# A minibinder against diadenosine tetraphosphate hydrolase

The target is diadenosine tetraphosphate (Ap4A) hydrolase from Corynebacterium ammoniagenes.

Target sequence: MTEIEPSVFTKIINGELPGRFVYRDDKCAAFLTIEPLRYGHTLVVPLKQVDKWTDLDSETWLHLSNVSQEIGEAIKTAYDTPRTGFIIAGFDVHHTHIHLFPTEEMAEFDFSKAMAADATDPKAMDEAATRLRQHLNTDENGYRLS

Starting binder sequence: RSNVLRETPDFLLFRGFSGRYVLYLFEDGKRELYAISSSKPSDFDSIPDVKKVGDSFYLLYKKDGKKYVKKLK

Modelled complex:
């Protein structure tokens, strides 16, 4: 019997907590962080609850990486920024997640500058999700519309 | 290991990647995000608690050796 408690991200993936999904398939999900560095800041998360990205099996890691590249392009295009930031840290939530965020300068790579969840504008969060879904051609649950 | 600090049928408290406490309140099947703006561990003597009394939610915390109660909703 496994003693692993579901992470906050597993709870979001399973619908136990709300999430603004922009992408979803049978291996991973991507949803907006509640603490964005900038609006459009997205977390890409494997459905498998594996703490450290270095412990992922290769198939999962390669899929996660491929999806992150597509979402990163969508972010850059949707927000017209020169770059999409990419960070894996994972000290606070022990479930592999890739941070993707629109960015224009190196100083933005600082988690202490993230907006508190209660300081975000819900309309801006909803608009960010809508904008990214349009670029990714996904429905309101993150599934492809083809 | 999970970053979930406290969980009951009425709420979920955890720590976000910014180091802030994040709180979801559960009422009538709804899960409402409620962030605690004074959210770093150093802002409290210990991990805060939440109590539901009737239809109201209260944050219970200690700071500088004193107990406080703050109505959340």
């Amino acid at each position: 019997m496994t003693e692993i408690e579901p992470s906050v991200f597993t709870k979001i993936i399973n619908g136990e907590l709300p999430g603004r999904f922009v992408y979803r398939d049978d291996k991973c999900a991507a949803f907006l962080t509640i603490e964005p560095l900038r609006y459009g800041h997205t977390l890409v998360v494997p459905l498998k609850q594996v703490d450290k990205w270095t412990d992922l099996d290769s198939e999962t890691w390669l899929h996660l990486s491929n999806v992150s590249q597509e979402i990163g392009e969508a972010i850059k295009t949707a927000y017209d920024t020169p770059r999409t930031g990419f960070i894996i840290a994972g000290f606070d939530v022990h479930h592999t997640h890739i941070h993707l965020f629109p960015t224009e300068e190196m100083a933005e790579f600082d988690f202490s500058k993230a907006m508190a969840a209660d300081a975000t504008d819900p309309k801006a969060m909803d608009e960010a999700a809508t904008r990214l879904r349009q670029h990714l051609n996904t429905d309101e649950n993150g599934y492809r519309l083809s | 290991r999970s970053n979930v600090l406290r969980e009951t049928p009425d709420f979920l408290l955890f720590r976000g990647f910014s180091g802030r406490y994040v709180l979801y309140l559960f009422e009538d099947g709804k899960r409402e995000l409620y962030a605690i703006s004074s959210s770093k561990p150093s802002d409290f003597d210990s991990i805060p608690d939440v109590k539901k009394v009737g239809d109201s939610f209260y944050l219970l915390y200690k700071k500088d050796g004193k107990k406080y109660v703050k109505k959340l909703k």

Every structure described here, and every gain, loss or lack of change in binding, comes from computation rather than measurement.

## The loops at binder positions 3 and 17

The first candidate puts arginine in place of Asn3 and lysine in place of Phe17, and its predicted binding is greatly reduced. In the starting design, Asn3 hydrogen-bonds to the backbone of target Asp92, while Phe17 sits among target Thr33, Glu35, His41, His99, Phe111 and Ala114. The candidate cannot be placed reliably on the target. Losing the ring is a plausible cause, though the two replacements cannot be separated. The starting design remains the baseline, the best design so far, and only improvements are carried forward.

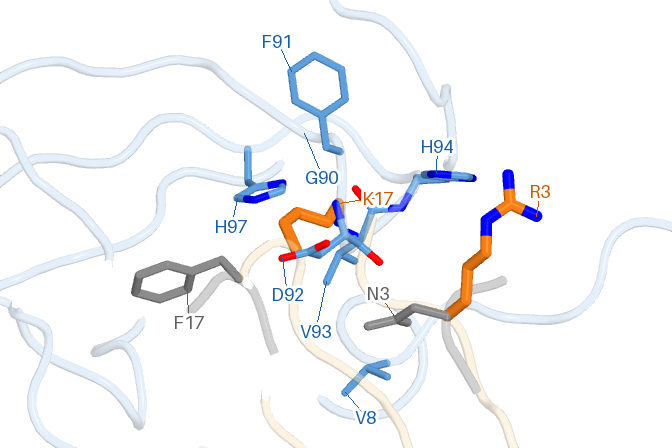
Lysine in place of Phe17 and arginine in place of Asn3, laid onto the earlier pose near target Asp92, Val93 and His94, with old side chains gray, new ones orange and target residues blue. Here and below, any dashes link polar atoms that lie close in one sampled model; the discussion ignores those that don't recur across predictions.

## The second strand and its surroundings

With tyrosine in place of Phe14, on the binder's second strand, predicted affinity is higher. The ring keeps its contact with target Val8 and now also reaches target Val93, although binder Leu12 loses touch with target Leu17. Tyrosine's extra length may let it span the two valines. This candidate becomes the baseline.

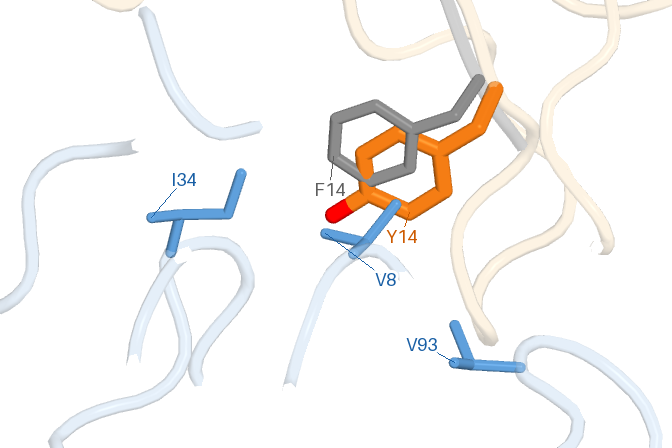
Tyrosine in place of Phe14, with target Val8, Ile34 and Val93.

Proline in place of Leu33, together with aspartate in place of Ser56, is computed to be strongly favorable. Position 33, in a loop, trades target Ile34 for target Pro18, while position 56, on the sixth strand, stays clear of the target. Binder Arg20 gains a salt bridge to target Glu35, binder Tyr24 takes over from Val22 against target Ile34, and binder Ile36 meets target Asp118. Proline may stiffen the loop in a useful shape, but neither replacement is tested alone. Both enter the baseline.

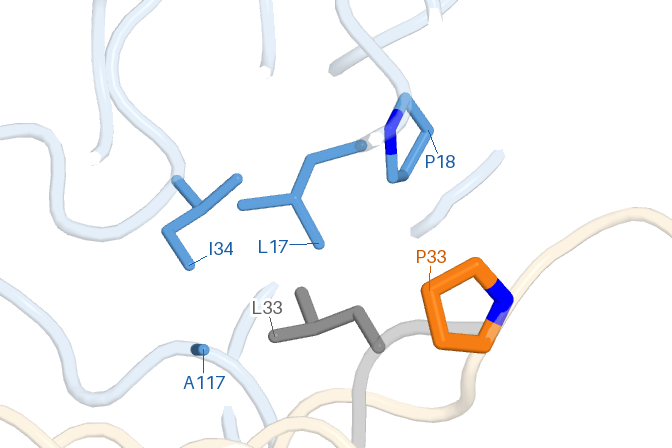
Proline in place of Leu33, with target Leu17, Pro18, Ile34 and Ala117.

A candidate with proline in place of Gly16, on the second strand, is predicted to bind much more weakly. Either residue only grazes target Glu35 and Asp92. The losses lie elsewhere: binder Tyr24 leaves target Ile34, binder Ile36 leaves target Asp118, and binder Ser37 loses a hydrogen bond to target Glu35. Proline's restricted backbone may shift how the binder sits.

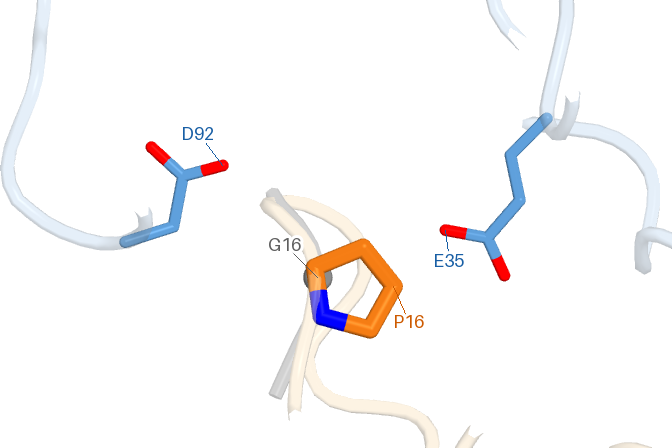
Proline in place of Gly16, with target Glu35 and Asp92.

## The amino-terminal loop

Glycine in place of Asn3 leaves predicted binding essentially unchanged. The hydrogen bond to the backbone of target Asp92 disappears, as does packing against target Val93 and His94, while binder Phe17 picks up target Thr33. The asparagine's contacts appear dispensable, but with no gain the baseline keeps it.

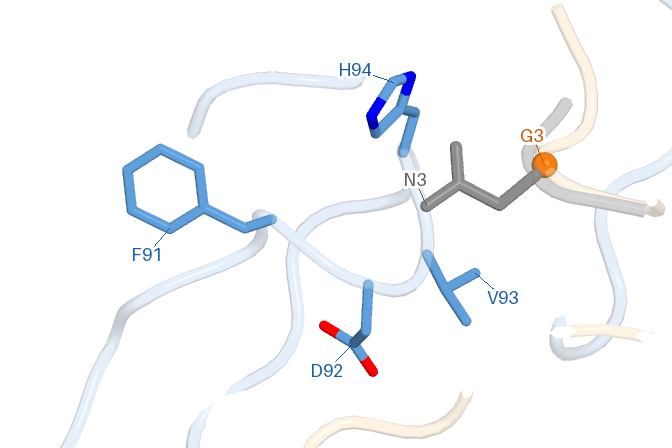
Glycine in place of Asn3, with target Asp92, Val93 and His94.

## The third strand and neighboring loops

Predicted affinity is far lower with isoleucine in place of Tyr24 and arginine in place of Ser38. Tyr24, on the third strand, covers target Leu17, Pro18 and Ile34, a nonpolar patch that isoleucine only skims. Arg38, in a loop, forms a salt bridge with target Asp118, which serine hardly reached. The new charge pair does not rescue the candidate, perhaps because the lost ring matters more.

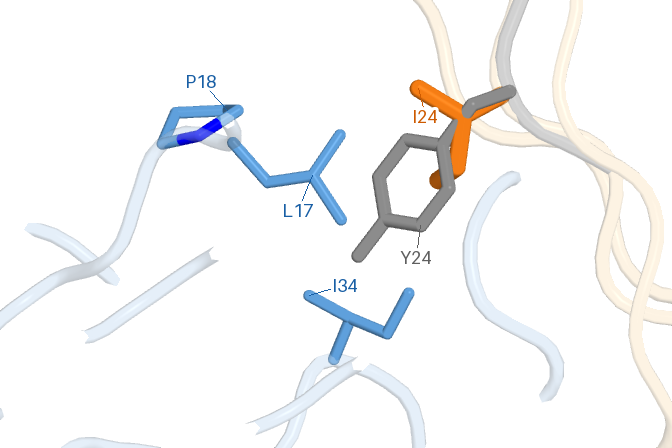
Isoleucine in place of Tyr24, with target Leu17, Pro18 and Ile34.

Combining isoleucine in place of Phe17 with histidine in place of Val22 is computed to be strongly unfavorable. Val22, on the third strand, lies only loosely against target Ile34 and Glu35, whereas Phe17 is well enclosed. No dependable pose emerges. Branched isoleucine may fit the ring's pocket poorly, or histidine may crowd the interface.

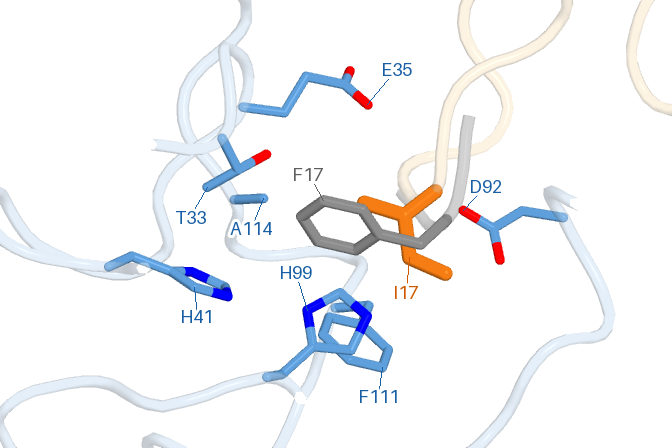
Isoleucine in place of Phe17, with target Glu35, His41, His99 and Phe111.

With asparagine in place of Ser38, predicted binding is reduced. The serine's marginal contact with target Ala116 and Asp118 vanishes. Its binder neighbors also let go, Ile36 of target Asp118 and Ser37 of target Glu35, so the replacement may act by disturbing the loop.

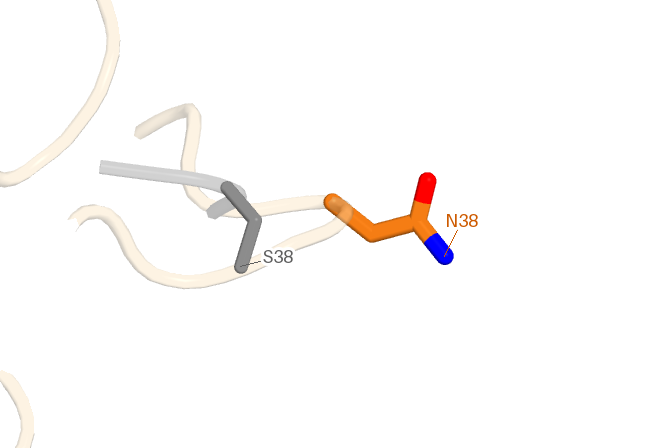
Asparagine in place of Ser38, with the old binder laid onto the new pose and no target residue close enough to draw.

The candidate carrying phenylalanine in place of Tyr24 and alanine in place of Ser37 is predicted to bind far more weakly. Phenylalanine still covers target Leu17, Pro18 and Ile34. Ser37, however, hydrogen-bonds to target Glu35 and the backbone of target Ala117, and through its own backbone to target Asp118, and alanine keeps none of this. The contacts point toward the serine's missing hydroxyl, although a role for tyrosine's cannot be excluded.

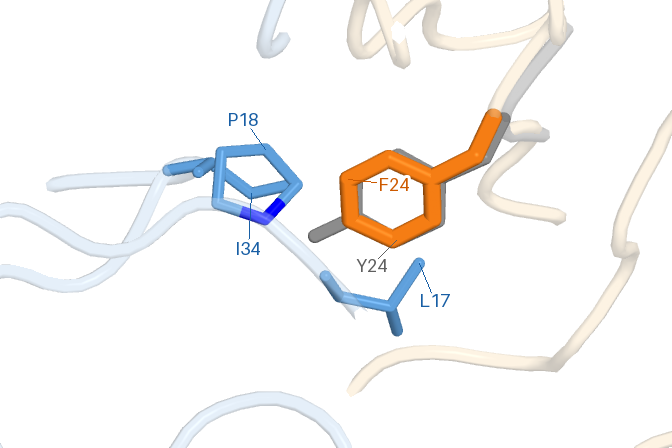
Phenylalanine in place of Tyr24, with target Leu17, Pro18 and Ile34.

## Around target Glu35 and Ile34

Methionine in place of Phe17 lowers predicted affinity. It retains contact with target Glu35, His41, Asp92, His99 and Phe111 but misses target Ala114. A flexible chain probably fills this pocket less well than a flat, rigid ring.

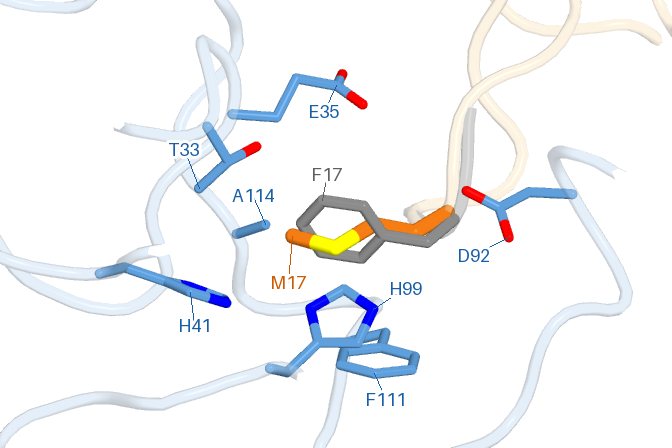
Methionine in place of Phe17, with target His41, His99, Phe111 and Ala114.

Predicted binding is sharply reduced by glutamate in place of Arg1 with glutamine in place of Arg20. Position 1 only brushes target His94 in either form. On the third strand, Arg20 makes a salt bridge with target Glu35 and a hydrogen bond to the backbone of target Ala114. Glutamine instead hydrogen-bonds to target Glu35 and the backbone of target Met115 and Ala117, while binder Ser37 loses its bond to that glutamate. Neutral bonds may be a poor substitute for the charge pair, though the charge reversal at position 1 could contribute.

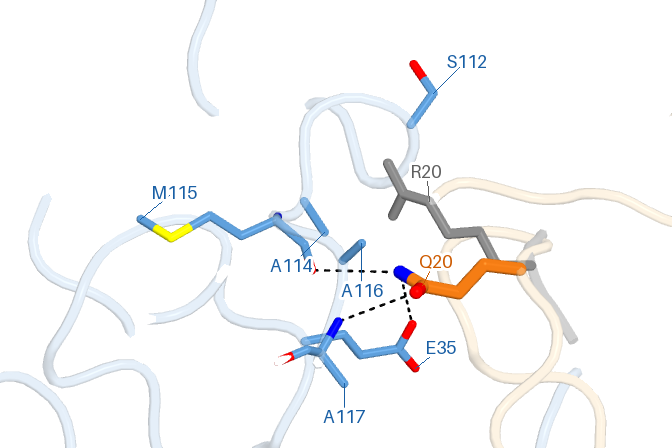
Glutamine in place of Arg20, with target Glu35, Ala114, Met115 and Ala117.

Leucine in place of Tyr24 is computed to be highly unfavorable. It makes no lasting contact with target Leu17, Pro18 or Ile34, and more distant contacts lapse, including that of binder Tyr14 with target Val93. This lone replacement suggests, in agreement with the isoleucine candidate, that the patch needs the reach and breadth of a ring.

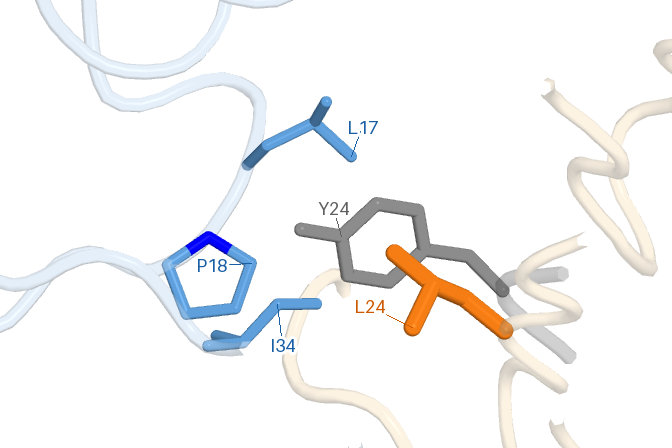
Leucine in place of Tyr24, with target Leu17, Pro18 and Ile34.

## The pocket at target His99

With aspartate in place of Phe17 and arginine in place of Glu32, the binder is predicted to bind more weakly. Aspartate gives up most of the ring's packing but hydrogen-bonds to target His97 and His99, and binder Arg15 gains a salt bridge to target Asp92. Loop position 32 loses its contact with target Pro18. The new polar interactions may partly offset these losses.

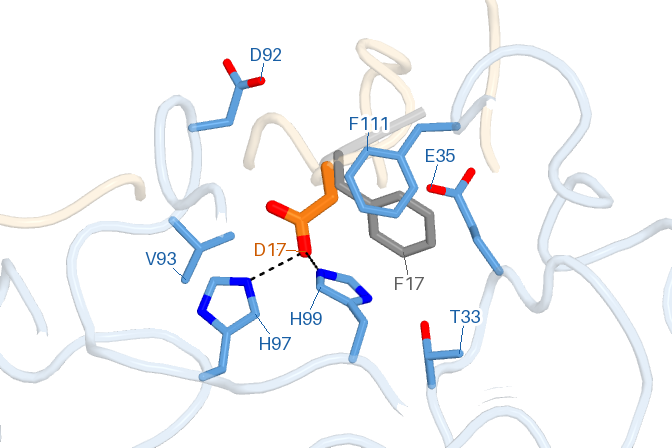
Aspartate in place of Phe17, with target His97, His99 and Phe111.

Glutamate in place of Asn3, paired with tryptophan in place of Phe17, gives much lower predicted affinity. Glutamate rests against target Ser7 and Val93 without the bond to target Asp92. Tryptophan keeps most pocket contacts and hydrogen-bonds to target Thr33, yet binder Ile36 leaves target Asp118 and binder Ser37 loses its bond to target Glu35. The larger ring may push the binder out of position, though the glutamate could share responsibility.

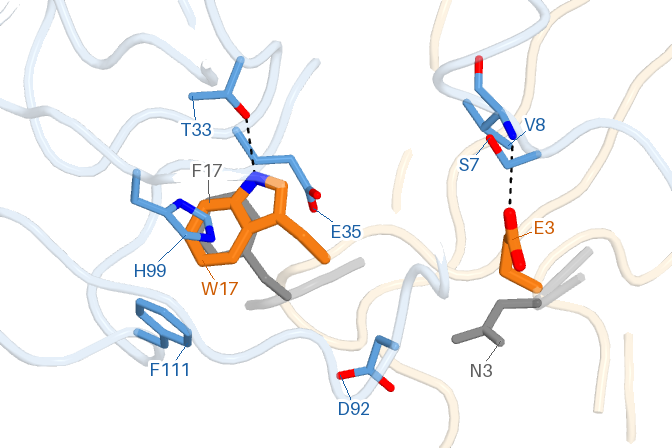
Tryptophan in place of Phe17 and glutamate in place of Asn3, with target Ser7, Thr33, Glu35 and His99.

## Beside target Asp118

Phenylalanine in place of Ser37 greatly reduces predicted binding. The hydrogen bonds to target Glu35, Ala117 and Asp118 give way to a glancing contact with the aspartate. Since small alanine loses these bonds too, the position seems to need the hydroxyl as well as a compact size.

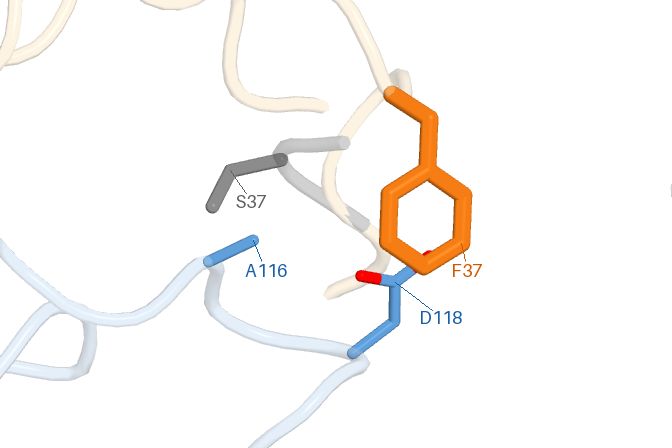
Phenylalanine in place of Ser37, with the old binder laid onto the new pose beside target Ala116 and Asp118.

Aspartate in place of Asn3 with leucine in place of Ala35 is computed to be unfavorable. Aspartate hydrogen-bonds to target His94 instead of Asp92. On the fourth strand, leucine gains no real packing and only grazes target Asp118, while binder Tyr24, Ile36 and Ser37 all lose contacts. Added bulk may unseat this region, but neither replacement is isolated.

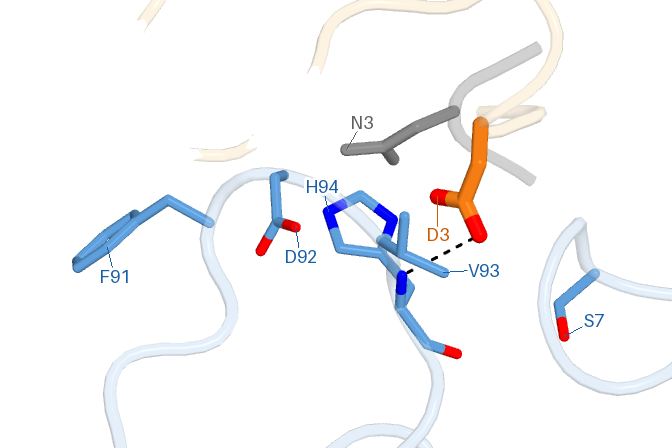
Aspartate in place of Asn3, with target Asp92, Val93 and His94.

## What the target asks of a binder

The best design carries Tyr14, Pro33 and Asp56. Its predicted affinity is far higher than that of the starting design, and its interface is modelled with confidence.

Final binder sequence: RSNVLRETPDFLLYRGFSGRYVLYLFEDGKREPYAISSSKPSDFDSIPDVKKVGDDFYLLYKKDGKKYVKKLK

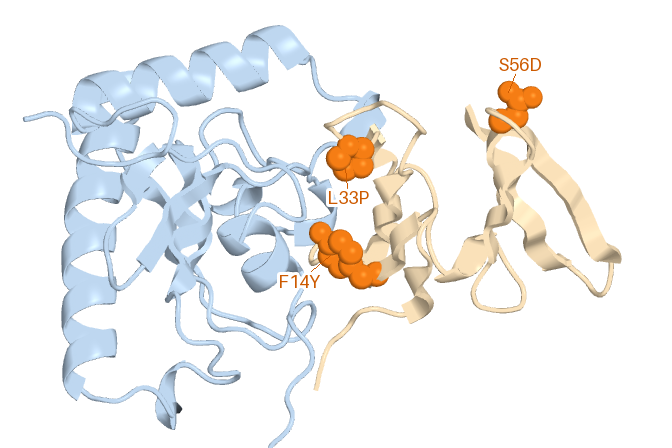
The whole final complex, with the target pale blue, the binder pale orange and the side chains that differ from the start as orange spheres.

The predictions favor aromatic rings at three binder positions: phenylalanine at 17 in the pocket lined by target His41, His99 and Phe111, tyrosine at 24 over target Leu17, Pro18 and Ile34, and tyrosine at 14 across target Val8 and Val93. They also favor polar partners for target Glu35, namely serine at binder position 37 and, less certainly, arginine at 20. Proline at 33 and aspartate at 56 are supported only as a pair, and the side chain of binder Asn3 appears optional.

The predictions argue against aliphatic replacements for the binder's rings at 17 and 24, proline at 16, and larger residues at 37 or 38. New hydrogen bonds and salt bridges bring no net predicted gain in candidates that also lose ring packing or the bond between binder Ser37 and target Glu35.